A minibinder against a Pseudomonas adhesin

The binder covers a patch of a Pseudomonas adhesin where an exposed β-strand runs beside a neighboring strand and a helix, mixing aliphatic side chains with polar and charged ones. All structures and binding effects described here are computed rather than measured.

Target sequence: MKKYLLLAGVLLASQAHSAPSYVVDLKLITPKRTTSDRIDSNAPYYSKEGQTRNYVELVCEENKKILRSTPVFDGTTIDGLSKENELSIIIESSTVIDKSEEIGKISKSQCITIRPDIKTNKLTAKIPLTTTAESKKIDLGDGYSIQYEVHQKH

Starting binder, 66 residues: HLSPAQRFFIAIGKVAIKYFGFTKAVVSVKDGIATLVLTDKNGKEYTYKAPADKLIVDIELPPENN

Backbone model:
Amino acid sequence: MKKYLLLAGVLLASQAHSAPSYVVDLKLITPKRTTSDRIDSNAPYYSKEGQTRNYVELVCEENKKILRSTPVFDGTTIDGLSKENELSIIIESSTVIDKSEEIGKISKSQCITIRPDIKTNKLTAKIPLTTTAESKKIDLGDGYSIQYEVHQKH
Amino acid sequence: HLSPAQRFFIAIGKVAIKYFGFTKAVVSVKDGIATLVLTDKNGKEYTYKAPADKLIVDIELPPENN
Repeated sequence: MKKYLLLAGVLLASQAHSAPSYVVDLKLITPKRTTSDRIDSNAPYYSKEGQTRNYVELVCEENKKILRSTPVFDGTTIDGLSKENELSIIIESSTVIDKSEEIGKISKSQCITIRPDIKTNKLTAKIPLTTTAESKKIDLGDGYSIQYEVHQKH
Repeated sequence: HLSPAQRFFIAIGKVAIKYFGFTKAVVSVKDGIATLVLTDKNGKEYTYKAPADKLIVDIELPPENN
């Protein structure tokens, strides 16, 4: 009984083939900029690139004109998770349109609440974890695209 | 390194000068309190205070500068 358990243990260990590890070099192209990430297939990946900036709002309460400064993230996040030889990517990109000029114009005549305009894109992509001979491109629409290369780690 | 209320008061000060007719904006921090002093075209000063670590701060505009 013990002899067969030791044999089974050794056979199980010798049957555990090392799965290839991959590195994905990713360029995200947006209307504003290009960012670059290096994603290791071994672990969950997260990146956040951009700036938190304070934007001014006009807020109207009981005919009172209130200026509010609110922090807003203007940038891009990338979440990556590799599973079954495939890298799944979730991209969230936010851009902010400043409304300070409209606040100045409207505040002279009446109080209307004015906030910065925030455009958010949530995009997904799946990248096969197989070595690429050349750069590959995925068109995500709206001026968003991914260029990537997959390399095997050894 | 700027505190949250300092960032806020700087942003408000720029808007106040550019769009609301103020001539000067001074931001300071003392003892964990951020202060914004706005000066209007007549030289009148308006003072606003908030805890330096407060993330969202409101400023009510004076009636004569609307």

The binder's fourth strand pairs with the exposed target strand, Ile59 and Leu61 making backbone hydrogen bonds to the target's Leu67 and Lys65, while binder Asp58 forms a salt bridge with target Arg68. The binder's first helix lies across target Asn54, Val56, Leu67 and Ser69, and its Tyr19 and Phe20 reach the target helix. This design is the initial running best.

The first step is V57A, and the predicted association with the target is favored over the running best. Val57, in the binder's pairing strand, only grazes target Leu67, Arg68 and Ser69, whereas alanine makes a backbone hydrogen bond to Ser69. Binder Ile56 gains target Thr70, and binder Phe8 eases off Ser69. Extended strand pairing plausibly explains the gain, and V57A is carried forward.

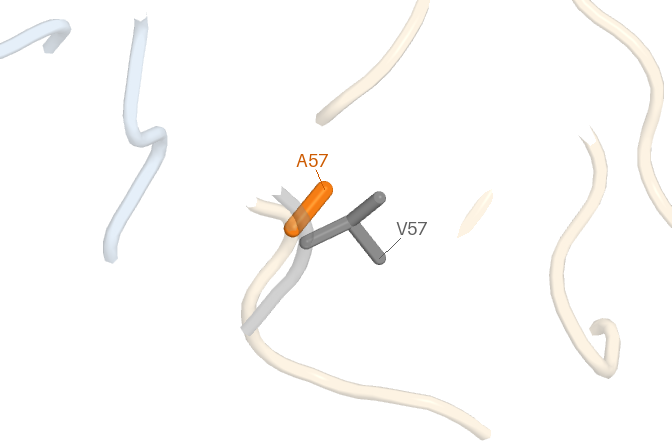
V57A in close-up, with the old side chain gray and the new one orange; target residues, blue in these views, are too distant to appear here. Each close-up shows one of several predicted models, with close polar atoms joined by dashes; the description keeps to bonds found in a majority of the models.

Against the running best, the computed outcome of F20Y is negative for binding. Phe20, in a binder loop, rests on target Leu67, Ile103 and Ser107. Tyrosine instead hydrogen-bonds to Ser107 and Lys108, and the binder's helix loses some packing. The hydroxyl seems to draw the ring out of a nonpolar seat, a trade the new bonds do not repay.

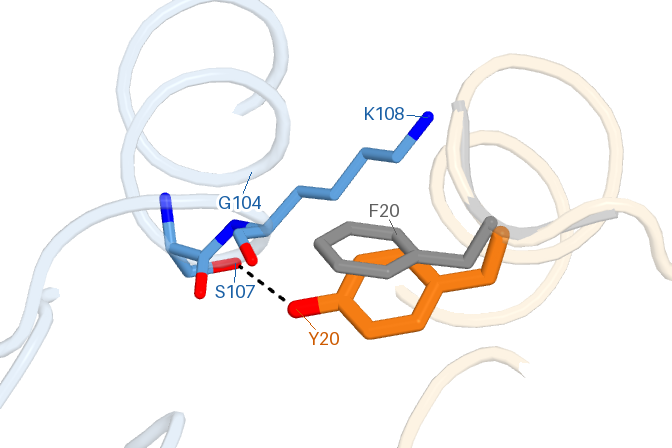
F20Y, with the old binder laid onto the new pose, beside target Gly104, Ser107 and Lys108.

Once L55E is made, the binder is expected to grip the target about as tightly as the running best does. Either side chain at this loop position merely brushes target Asn54, Ser69 and Pro71, so the charge probably stays in water. Leucine is retained.

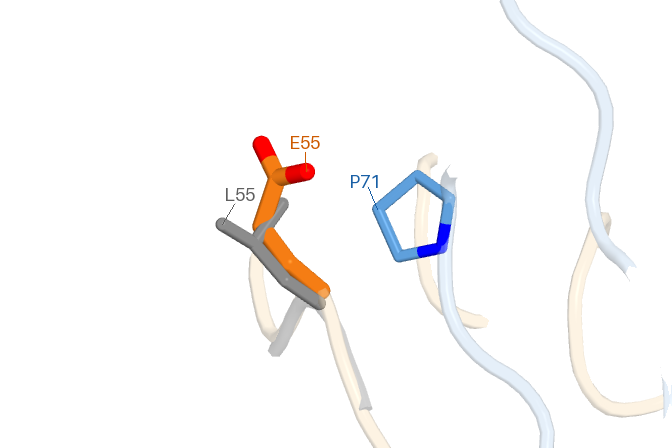
L55E beside target Pro71.

In this binder, F8I does not alter predicted binding. Phe8, in the first helix, skims target Asn54 and Ser69. Isoleucine settles against Ser69, but exchanging one bulky hydrophobe for another on this polar patch appears to achieve little, and the replacement is dropped.

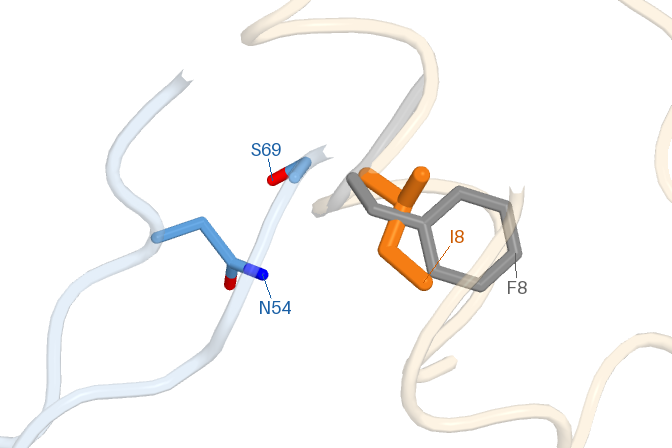
F8I beside target Asn54 and Ser69.

Modelled engagement of the target by the R7H+D58W+I59Y+L61E variant wanes. No reliable pose emerges, so the new contacts are unknown. Binder Arg7 was peripheral, but Asp58 held the salt bridge, Ile59 paired with target Leu67, and Leu61 packed against that same leucine. Losing the bridge or putting a charge on a nonpolar surface could each hurt, though neither is isolated.

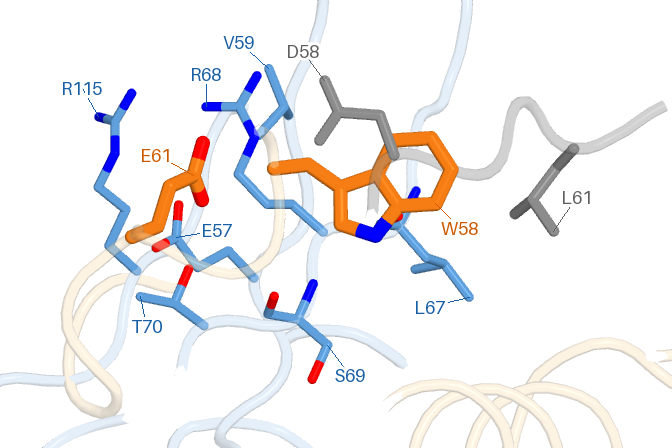
D58W and L61E, with the variant laid onto the earlier pose, among target residues including Leu67, Arg68 and Ser69.

The replacement I12V is predicted to make the binder bind much worse. Ile12 extends from the binder's helix onto target Leu67 and Ser69, and the valine variant cannot be placed with confidence. Valine is only one carbon smaller, which suggests that this spot depends on a close fit.

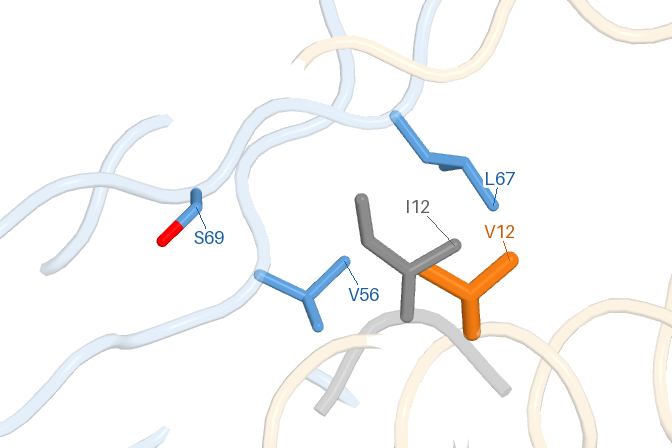
I12V beside target Val56, Leu67 and Ser69.

For the binder carrying Y19L+I56T+D58E+I59V, the predicted association is disfavored relative to the running best. At the end of the binder's helix, Leu19 gives up the tyrosine's contacts with target Ser100 and Glu101, keeping Gly104 and adding Ile103. Binder Thr56 loses the packing on target Arg68 and Thr70. The salt bridge and the backbone bond at position 59 survive, so reduced cover at 19 and 56 is a plausible but unproven cause.

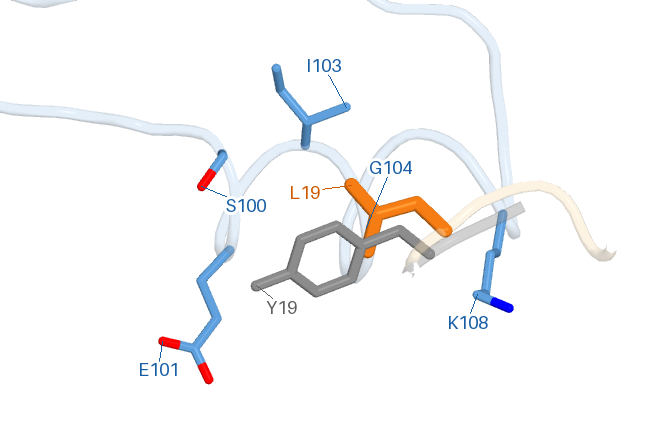
Y19L beside target Ser100, Glu101, Ile103, Gly104 and Lys108.

For A11L, the computed outcome is negative for binding. Ala11, in the binder's helix, lightly touches target Asn54, Val56 and Ser69. Leucine presses on Asn54 and Val56, but binder Ile12 shifts from Ser69 to Val56, and binder Ile56 leaves target Arg68 and Thr70. The larger side chain apparently wedges the binder into a poorer position.

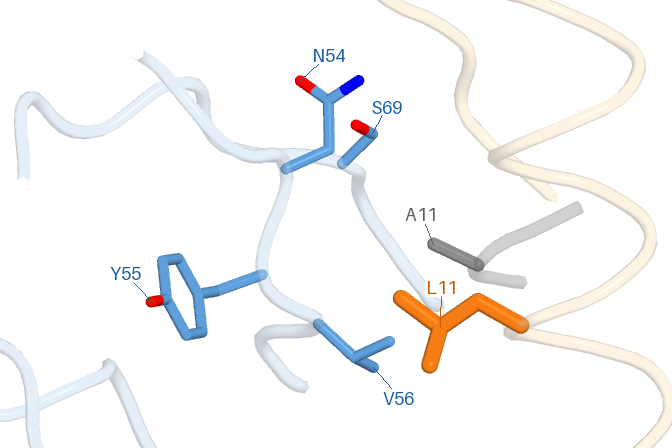
A11L beside target Asn54, Tyr55, Val56 and Ser69.

With L61Y, the binder is expected to grip far more loosely than the running best does. Leu61, just past the pairing strand, bonds to the backbone of target Lys65 and packs against target Leu67. Tyrosine yields no dependable pose; a long, rigid ring with a polar tip may not fit where leucine does.

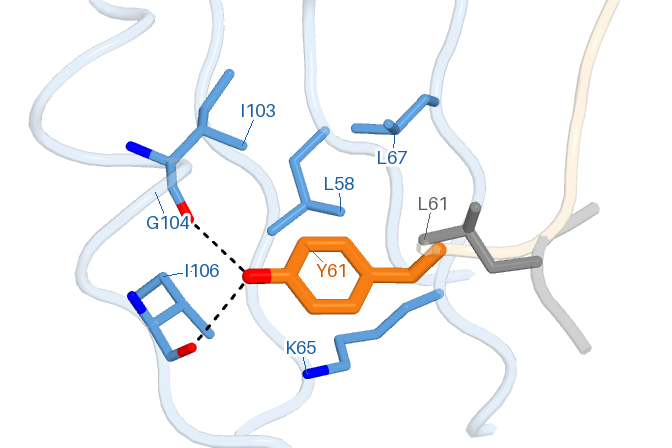
L61Y among target residues including Leu58, Lys65, Leu67 and Ile103.

N66E leaves predicted binding essentially unaltered. The binder's terminal Asn66 lies against target Lys65, while glutamate finds no lasting partner despite the lysines nearby. A mobile, solvated chain end probably gains little from charge, and asparagine stays.

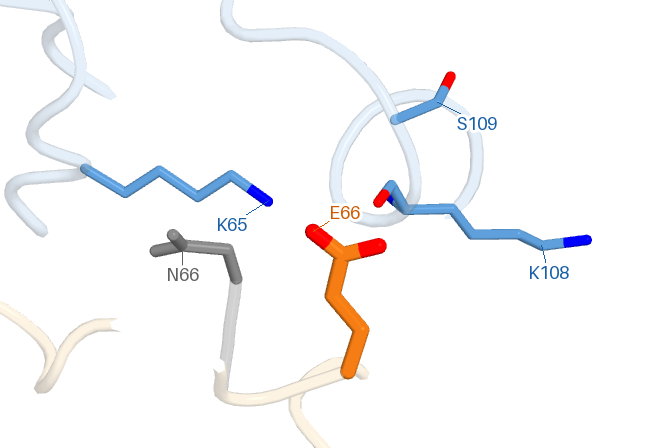
N66E, with the old binder laid onto the new pose, near target Lys65, Lys108 and Ser109.

Modelled engagement by the F8A variant intensifies greatly. Alanine, like phenylalanine, only skims target Asn54 and Ser69, and the contact gained is elsewhere, between binder Leu55 and target Pro71. That hardly accounts for so large a change. Since isoleucine made no difference here, shedding bulk may be what lets the binder settle against the strands. F8A joins V57A in the running best.

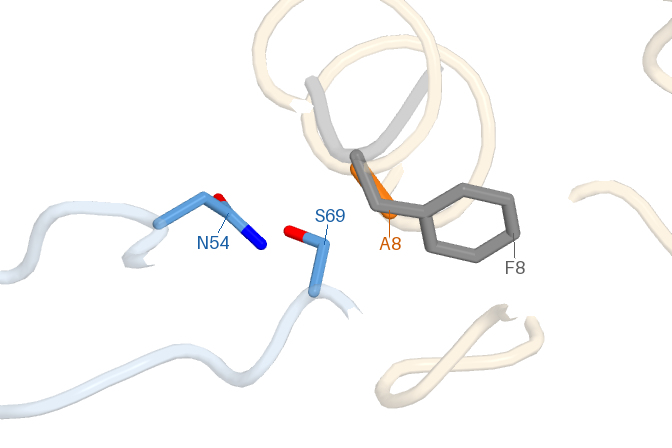
F8A beside target Asn54 and Ser69.

N66S is predicted to make the binder bind no differently. In the running best, the terminal asparagine both touches and hydrogen-bonds to target Lys65. Serine keeps only the touch, suggesting that this exposed bond is worth little. The replacement is not kept.

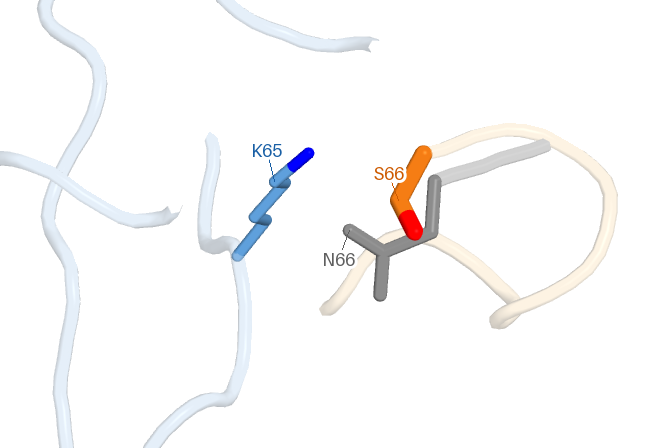
N66S beside target Lys65.

For the binder carrying I56M, the predicted association is on par with the running best. Ile56, in the loop before the pairing strand, lies on target Arg68 and Thr70. Methionine retains only Arg68, and covering the arginine's aliphatic stem may be sufficient. Isoleucine remains.

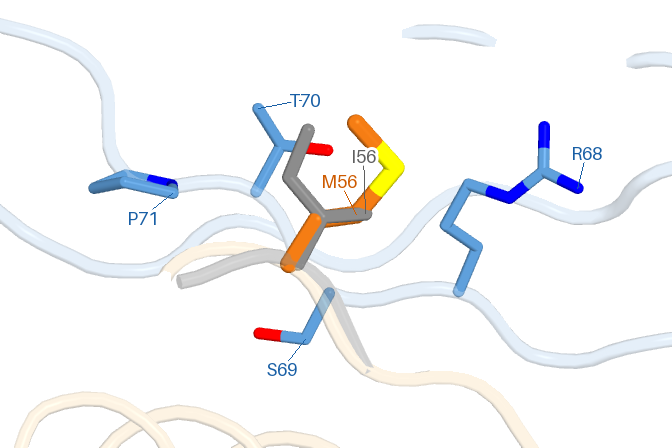
I56M beside target Arg68, Ser69, Thr70 and Pro71.

The computed outcome of R7K+F20L+L55E+A57V is positive for binding. Binder Leu20 keeps the nonpolar contacts with target Leu67 and Ile103 while releasing Ser107, and binder Val15 gains target Ser100 as Tyr19 leaves Gly104. Binder Lys7 stays peripheral, and Glu55 rests on target Pro71 as leucine did. The restored Val57 keeps the backbone bond to target Ser69, so that bond does not require alanine in this setting. Leucine may suit the nonpolar seat, but no single replacement can take the credit, and all four are carried forward.

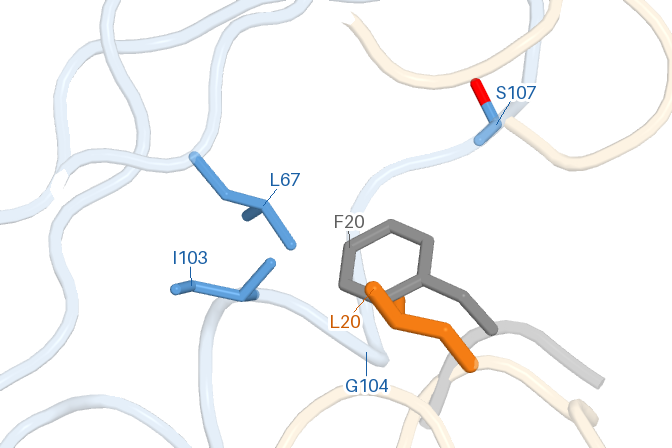
F20L beside target Leu67, Ile103, Gly104 and Ser107.

Once V15M+D58N+I59Y+L61H is made, the binder is expected to grip much more loosely. Binder Met15 reaches target Leu67 and Ile103, the very residues that binder Leu20 now loses. Asn58 reduces the salt bridge with target Arg68 to a hydrogen bond. Tyr59 and His61 preserve the backbone pairing, and the histidine adds a bond to target Ser107. Crowding around Leu67 and the lost charge pair are both candidates for the decline.

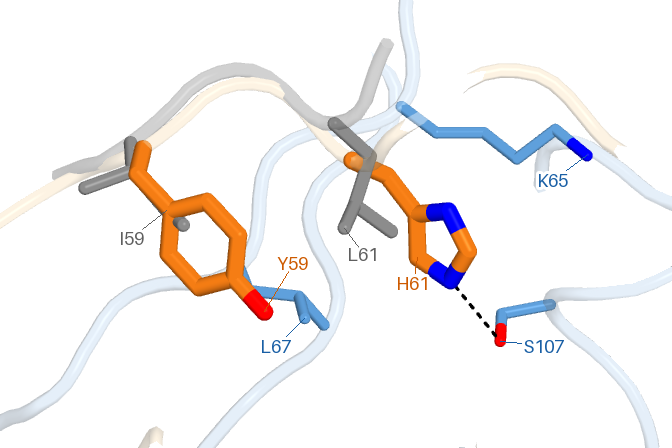
L61H and I59Y beside target Lys65, Leu67 and Ser107.

In this binder, I10K+T23V+S28T+P63D does not appreciably alter predicted binding. These positions, in the binder's helix, first strand and tail, make no persistent target contact before or after. Binder Asn66 slips off target Lys65 without evident cost, and the set is left behind.

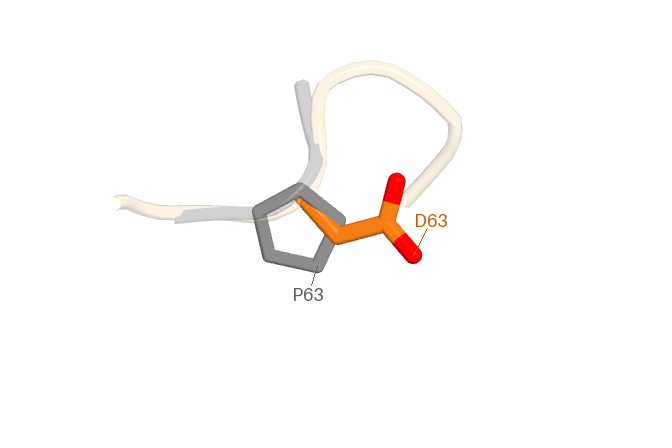
P63D, with no target residue near enough to be drawn.

Modelled engagement by the A11S variant persists unchanged. Serine keeps alanine's contact with target Asn54 and adds a hydrogen bond to target Ser69. It appears small enough to fit where leucine was unfavorable, but its bond may only replace one to water. Alanine stays.

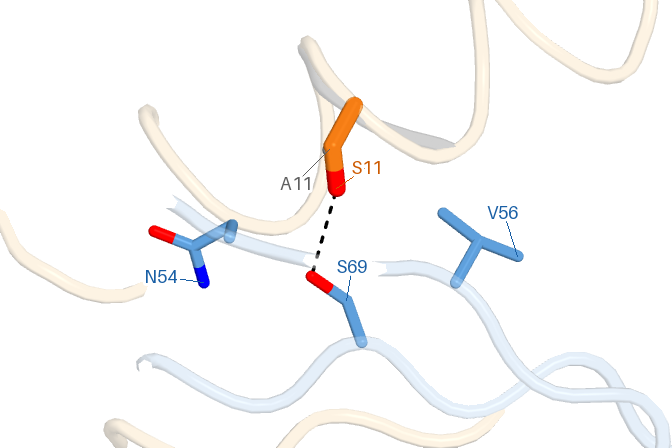
A11S beside target Asn54, Val56 and Ser69.

D58E is predicted to make the binder bind neither better nor worse. Both acids pack on target Ile66 and Arg68 and form the salt bridge, although the longer one also approaches the like charge of target Glu61. Charge seems to matter more than length here, and aspartate is retained.

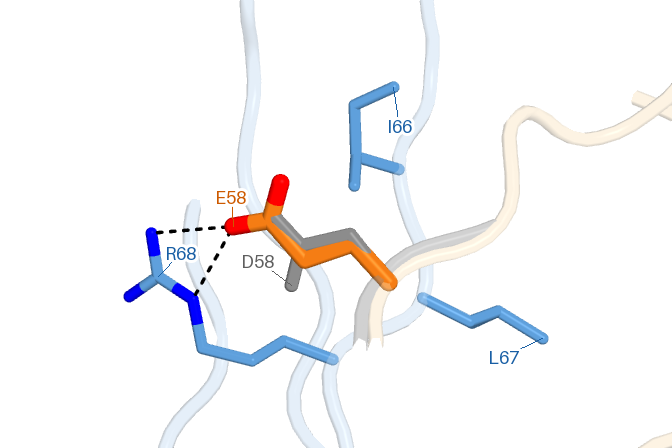
D58E beside target Ile66, Leu67 and Arg68.

The best design overall carries R7K+F8A+F20L+L55E, with position 57 back at valine. It has a confidently modelled interface and is predicted to bind far better than the starting binder.

Final binder: HLSPAQKAFIAIGKVAIKYLGFTKAVVSVKDGIATLVLTDKNGKEYTYKAPADKEIVDIELPPENN

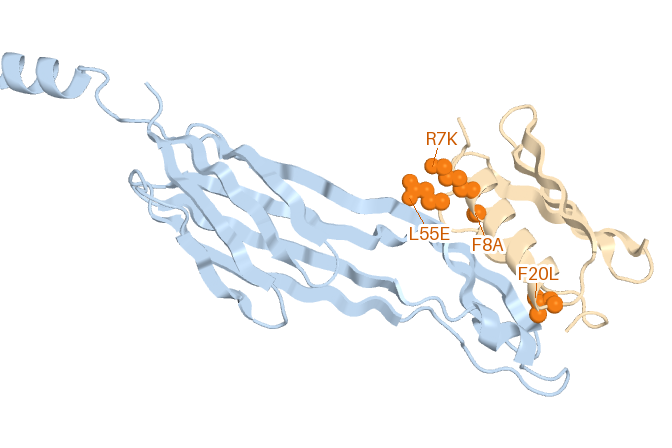
The final complex, with the target pale blue, the binder pale orange and side chains that differ from the start as orange spheres.

The predictions favor a binder that pairs a strand with this target and covers the adjoining nonpolar patch without crowding it. Binder positions 57, 59 and 61 supply backbone bonds to target Ser69, Leu67 and Lys65, and an acid at 58, short or long, meets target Arg68. Around target Leu67 and Ile103, the preferred binder residues are isoleucine at 12, leucine at 61 and a nonpolar side chain such as leucine at 20. Binder Val15, Tyr19 and Ile59 are sensible to keep, though they were only replaced in groups, and isoleucine or methionine at 56 covers target Arg68.

Facing target Asn54 and Ser69, the predictions favor small side chains: alanine at binder position 8, and alanine or serine at 11. They argue against bulk there, against shortening Ile12, and against tyrosine at 20 or 61. Added side-chain hydrogen bonds and changes at the binder's tail bring no predicted gain in these steps, so close fit along the paired strand deserves attention first.